# Mutating a helical minibinder against a DUF2769 protein

A methionine set between two cysteines marked this binding site, on a loop of a DUF2769 domain-containing protein from Methanobacteriaceae. The binder was a 77-residue miniprotein. All structures and binding outcomes here came from computation, and none was measured.

Target sequence: MDKFEELIAELNELSDEDKNQRIRELEADCVCPICPTFNQCAKDAGENIFCLKEESNCINTEKGCMCPTCPFAAAYKIGVIHNFYCKRGGELKQREG

Starting binder: SFQEKYFKALKNKDLEALMELIEEFIYQQVKGDKDLAIERFKKLAEFLLKRKFKMSEETVEEKTEKYADAFVEKYLN

This is the structural model for those sequences.
């Protein structure tokens, strides 16, 4: 089980409240808000950390992906094989094909 | 790999290694648009200095400009 799968397992063991708190802590290392593909609609909706969550309801155009330089993605060894999580779906979704 | 070098530099708080890595990344991503490359470099540098190195806003502004000048001289002149 890789580091990302371990994180998912840890989150699934938490109460909803503790899970949300853990995710807020992880969001501190998320580069999505400064990514060129991120737009005002996503900002106004409070969307981020798409790799862990799910694709955006706001993002329709891929303009470059900053995931290879994301501290969160680097720590959990994602964002290289899969990318554009904001448009294409989160890491788990993309692993399924 | 790039990601392994990047994560190691983050863990070690190796600011110079991080800046060299993001220079190369941004250059490869945005070769044909100097102004866009500078903008993307500055945003990422500012993010790292602020979020990972916990620098004050004044220090972040000063260092970001210095690193951006070096990026321009090395890759975009």
């Amino acid at each position: 089980m890789d580091k990302f799968e371990e994180l998912i397992a840890e989150l699934n063991e938490l109460s909803d409240e503790d899970k949300n708190q853990r995710i807020r802590e992880l969001e501190a290392d998320c580069v999505c808000p400064i990514c060129p593909t991120f737009n005002q609609c996503a900002k106004d909706a409070g969307e981020n950390i798409f790799c862990l969550k799910e694709e955006s309801n706001c993002i329709n155009t891929e303009k470059g992906c900053m995931c290879p330089t994301c501290p969160f993605a680097a720590a959990y060894k994602i964002g290289v094989i899969h990318n554009f999580y904001c448009k294409r779906g989160g890491e788990l979704k993309q692993r399924e094909g | 790999s790039f990601q392994e070098k990047y994560f190691k530099a983050l863990k070690n708080k190796d600011l110079e290694a991080l800046m060299e890595l993001i220079e190369e990344f941004i250059y490869q991503q945005v070769k044909g648009d100097k102004d866009l490359a500078i903008e993307r470099f500055k945003k990422l540098a500012e993010f790292l200095l602020k979020r990972k190195f916990k620098m004050s806003e004044e220090t972040v502004e000063e260092k970001t400009e210095k690193y951006a000048d070096a990026f321009v001289e090395k890759y975009l002149n």

In the starting model, the binder's first helix lay against target T69, P71 and A74. Its second helix covered that methionine, target M66, and its third ran past target D29, I34 and P36. Each mutant was made from the best design so far and compared with it.

## E23S and R40T

The E23S/R40T mutant was predicted to bind the target better and became the best design so far. Position 23, in helix 2, made no steady contact with either side chain. In helix 3, R40 had touched target P36 and hydrogen-bonded to the backbone of target K63. The shorter T40 gave up that bond and packed on target P36 and M66, while binder V30 and L36 also settled against the proline. Closer nonpolar packing may have helped, though the mutations were not tested separately.

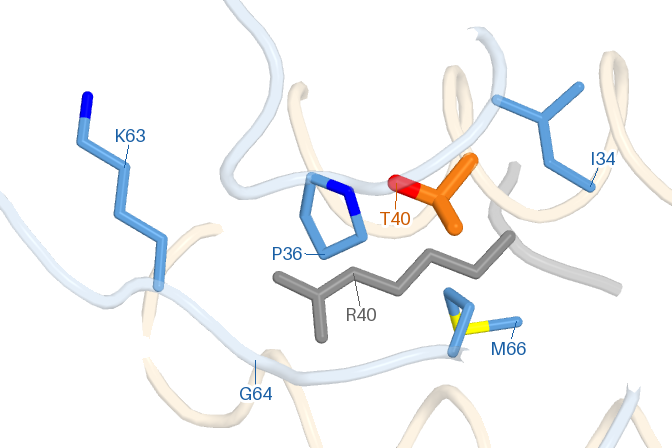
R40T near target I34, P36, K63 and M66, with the old side chain gray, the new one orange and target residues blue. Each close-up shows one of several predicted models, with close polar atoms joined by dashes; the discussion ignores those that don't recur across predictions.

## F7L and F47M

Together, F7L and F47M greatly weakened predicted binding and were dropped. In helix 1, F7 had spanned target T69, C70, P71 and A74, whereas leucine reached only the alanine. In helix 3, methionine at 47 traded the ring's contacts with target D29 and V31 for target P71. Losing either broad aromatic face could have been costly.

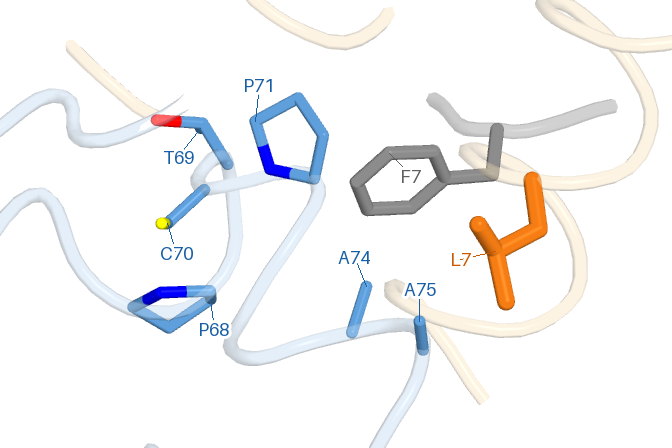
F7L beside target T69, C70, P71 and A74.

## K43R

The computed effect of K43R was about neutral, so helix 3 kept its lysine. Both side chains packed on target I34, presumably through the hydrocarbon stem they share. Arginine's larger charged tip found no new partner.

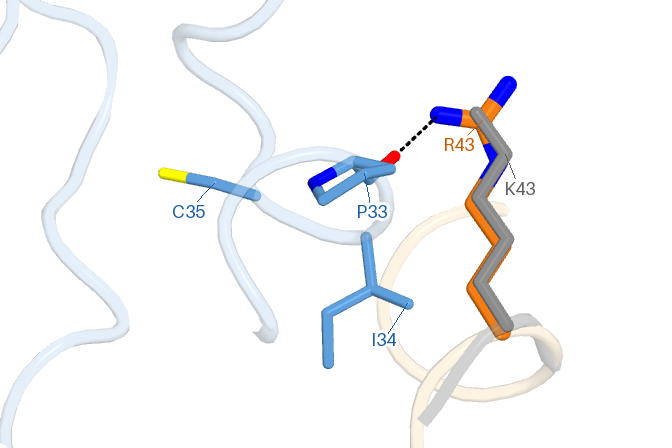
K43R beside target P33, I34 and C35.

## F7E

The F7E mutant was predicted to bind far worse and was discarded. Glutamate still touched target A74 and formed a salt bridge with target K77, but lost target T69, C70 and P71. This single mutation suggested that an ion pair could not replace an aromatic ring on this largely nonpolar surface.

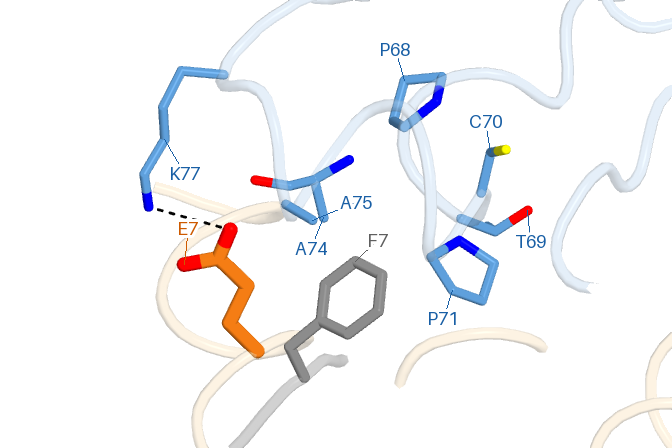
F7E among target T69, C70, P71, A74 and K77.

## R51A

R51A left modelled binding much as it was and was not adopted. In helix 3, R51 had hydrogen-bonded to the backbone of target A28 and paired with target D29. Alanine made no steady contact, and binder F47 and K52 also let go of the aspartate. These interactions apparently contributed little, perhaps because water competes well for charged groups at the edge of an interface.

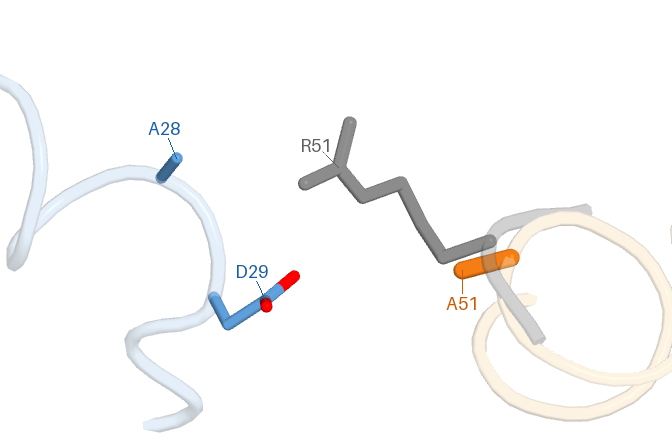
R51A near target A28 and D29.

## R51F

R51F also had a roughly neutral predicted effect, and arginine stayed. The ring lost the polar links to target A28 and D29 without finding a steady contact of its own. Nonpolar bulk seemed to have nothing to rest on here.

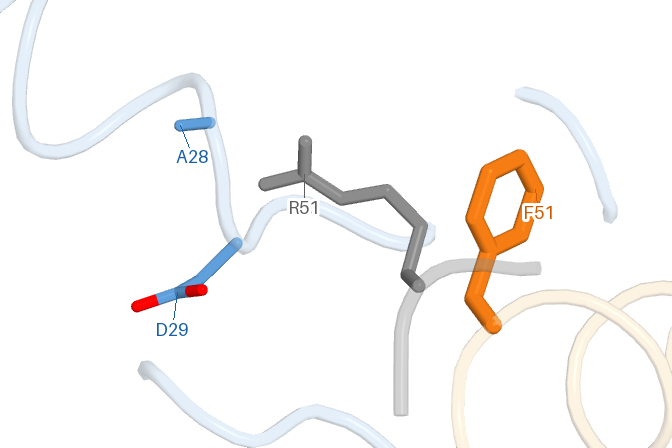
R51F near target A28 and D29.

## Y6R and L44R

The Y6R/L44R mutant was expected to bind far worse and was rejected. In helix 1, Y6 had packed on target T69 and hydrogen-bonded to its backbone, while arginine touched target P71 instead. In helix 3, R44 retained leucine's contact with target I34, reached target M66 and hydrogen-bonded to target T69. The new bonds may not have repaid the cost of bringing charges into a nonpolar region, but neither mutation could be blamed individually.

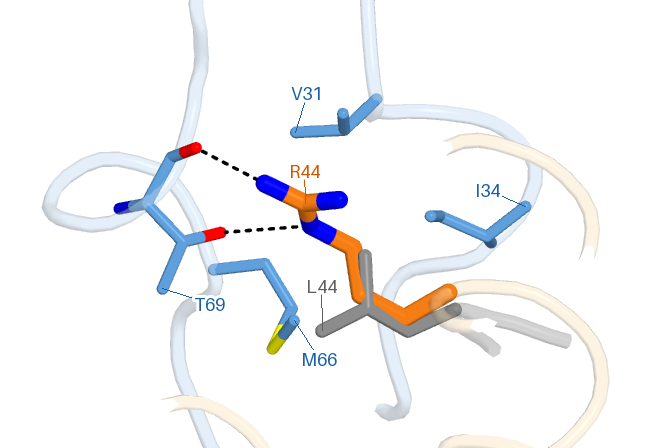
L44R among target V31, I34, M66 and T69.

## L36V

L36V sharply weakened computed binding, so helix 3 kept its leucine. L36 had packed on target P36 and K63, and valine reached only the proline. Valine is shorter and, being branched near the backbone, less suited to a helix. Either property might have mattered, since the lost contact alone seemed small for so large an effect.

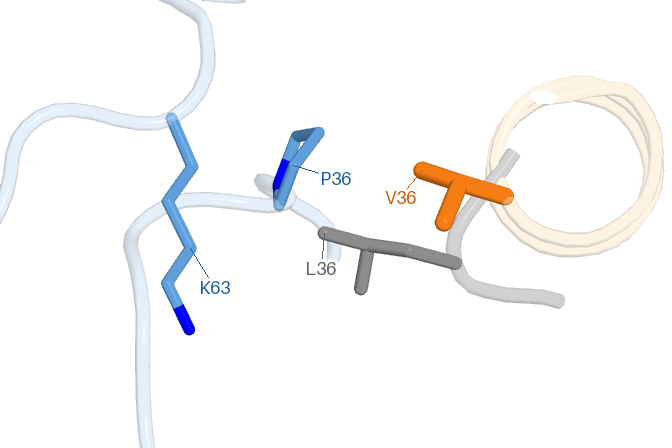
L36V beside target P36 and K63.

## F7M and R51Y

The predicted effect of F7M with R51Y was unfavorable, and both were set aside. Of the F7 ring's partners, methionine kept only target A74, while Y51 made no steady contact. Because other replacements at 51 had been tolerated, the lost ring was the likelier cause.

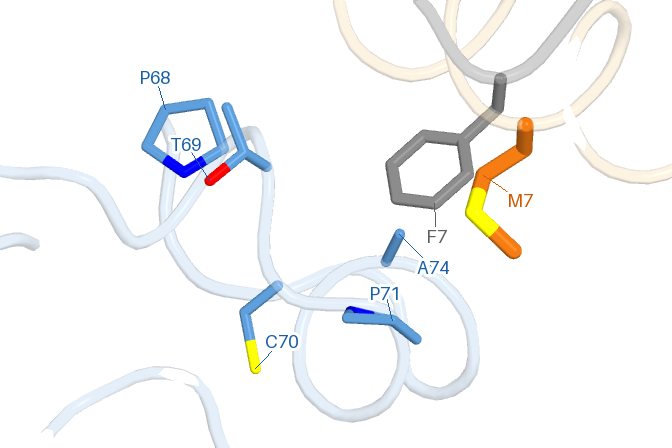
F7M beside target T69, C70, P71 and A74.

## Q29F and L36P

The Q29F/L36P mutant bound worse in the model and was not kept. In helix 2, phenylalanine replaced Q29's hydrogen bond to the backbone of target C65 with packing on target P36, G64, C65 and M66. The proline at binder position 36 made no steady contact, and binder V30 and T40 came away from target P36. Proline can disturb a helix, which may have masked any benefit from the ring.

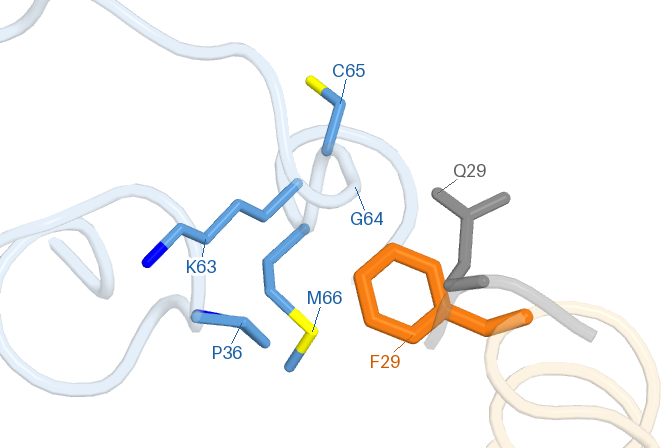
Q29F beside target P36, G64, C65 and M66.

## T40I and K43L

T40I and K43L together caused a large drop in predicted binding and were abandoned. I40 still packed on target P36 and M66, and L43 on target I34. However, binder V30 and L36 lost their hold on target P36, and L36 also left target K63. The bulkier isoleucine may have displaced these neighbors, though the pair could not establish that.

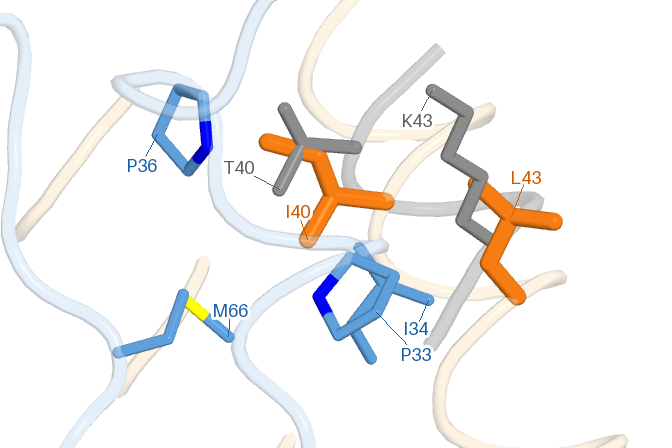
T40I and K43L beside target I34, P36 and M66.

## F25H

The computed effect of F25H was favorable, and this mutant became the best design so far. In helix 2, histidine preserved phenylalanine's packing on target M66, P68 and T69 and added a hydrogen bond to the backbone of target C65. A flat ring with polar nitrogens plausibly suited a loop offering both nonpolar side chains and accessible backbone. Binder Q3, F7 and L10 also gained contacts.

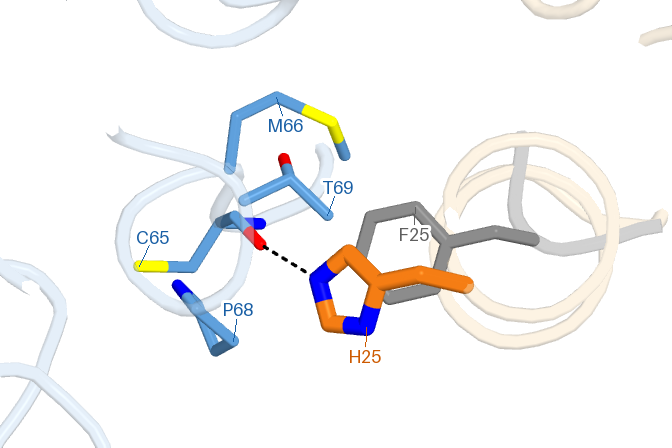
F25H against target C65, M66, P68 and T69.

## R51E

The R51E mutant was predicted to bind about equally well and was not carried forward. Glutamate lost arginine's contacts with target A28 and D29 and made no steady new ones. That even a charge reversal near the aspartate was tolerated supported a minor role for this position.

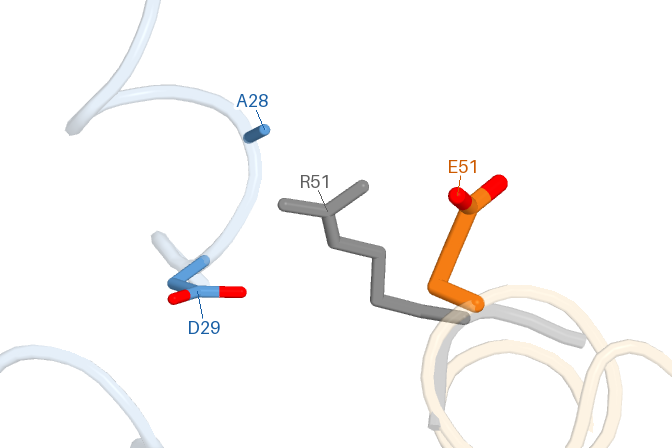
R51E near target A28 and D29.

## V30N

V30N weakened modelled binding, so helix 2 kept its valine. In this comparison V30 only grazed target P36, K63 and M66, and asparagine brushed the first two. Such faint contacts did not explain the result, although a polar amide may have suited these nonpolar surroundings less well.

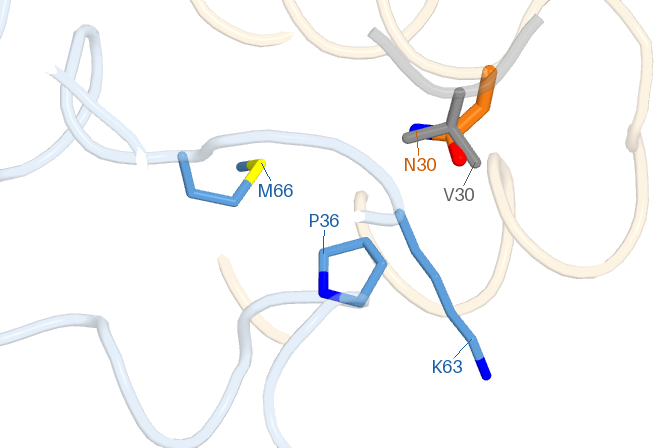
V30N near target P36, K63 and M66.

## Y6F

Y6F had a favorable predicted effect and gave a new best design so far. Removing the hydroxyl cost the hydrogen bond to the backbone of target T69, but the ring stayed on target T69 and A74 and now met target P71. Fuller nonpolar packing apparently outweighed the bond.

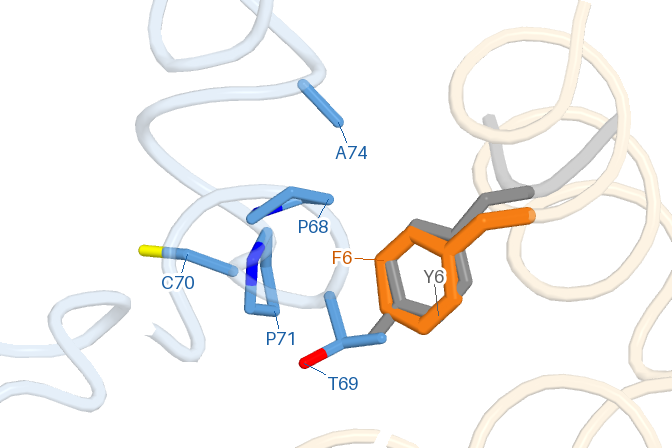
Y6F beside target T69, P71 and A74.

## Q3W and V30F

The Q3W/V30F mutant was computed to bind far worse and was discarded. In helix 1, tryptophan kept target V80 and gained target K77, but lost Q3's packing on target A74 and its hydrogen bond to the backbone of target I78. F30 extended from target P36 to target K63, G64 and M66, while binder H25 and Q29 lost their packing on that methionine. One or both large rings may have pushed other side chains out of place.

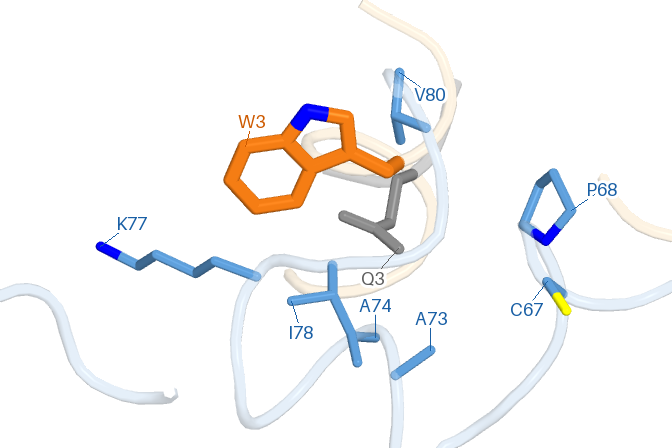
Q3W beside target A74, K77, I78 and V80.

## K52M

K52M left predicted binding essentially unchanged, and helix 3 kept its lysine. Methionine preserved the packing on target P71 but could not form the salt bridge with target D29. As at position 51, pairing with this aspartate seemed dispensable.

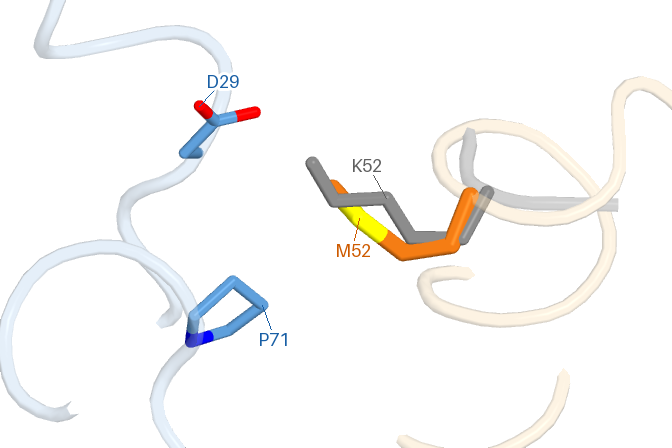
K52M beside target D29 and P71.

## V30L and K52M

The modelled effect of V30L with K52M was about neutral, and neither was adopted. L30 packed on target P36 as valine had, and M52 again kept target P71 without the salt bridge. Since K52M alone had changed little, position 30 appeared to accept a slightly larger aliphatic side chain.

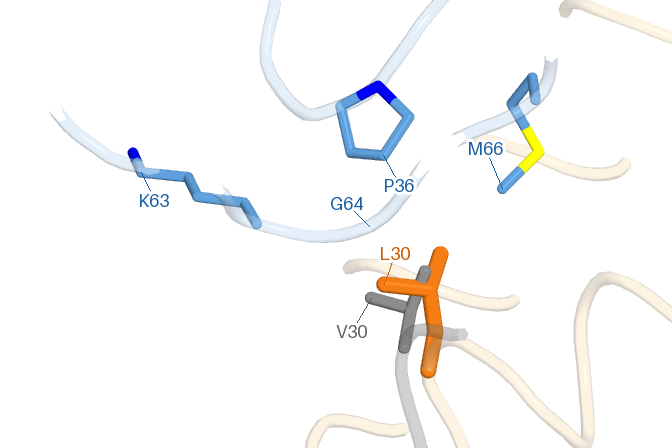
V30L near target P36, K63, G64 and M66.

## The final design

The best design overall carried Y6F, E23S, F25H and R40T. It was predicted to bind far better than the starting binder, and its interface was modelled with confidence.

Final binder: SFQEKFFKALKNKDLEALMELISEHIYQQVKGDKDLAIETFKKLAEFLLKRKFKMSEETVEEKTEKYADAFVEKYLN

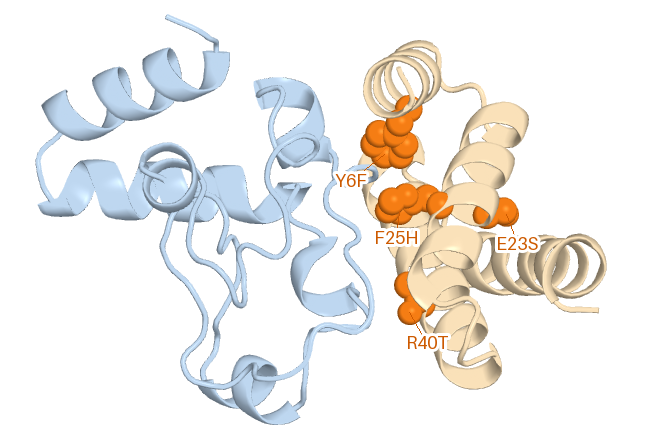
The final complex, with the target pale blue, the binder pale orange and side chains that differ from the start as orange spheres.

## What the target wanted from a binder

The predictions favored aromatic rings on the patch from target T69 to A75, with phenylalanine at both binder positions 6 and 7. Against the loop around target M66 they favored histidine at 25, which combined packing with a backbone hydrogen bond. Around target P36 they favored compact packing: valine or leucine at 30, leucine at 36 and threonine at 40, the last introduced only alongside E23S.

Binder Q3, Q29, L44 and F47 also lined the interface, but were changed only in pairs, so their individual importance remained uncertain. Position 43 accepted lysine or arginine, and the salt bridges from 51 and 52 to target D29 looked optional.

The predictions argued against removing the ring at 7, shortening 36 or placing asparagine at 30. Less specifically, they disfavored the paired arginines at 6 and 44, the large rings at 3 and 30, and the combination of isoleucine at 40 with leucine at 43. New contacts alone did not ensure better predicted binding, especially when existing packing was lost.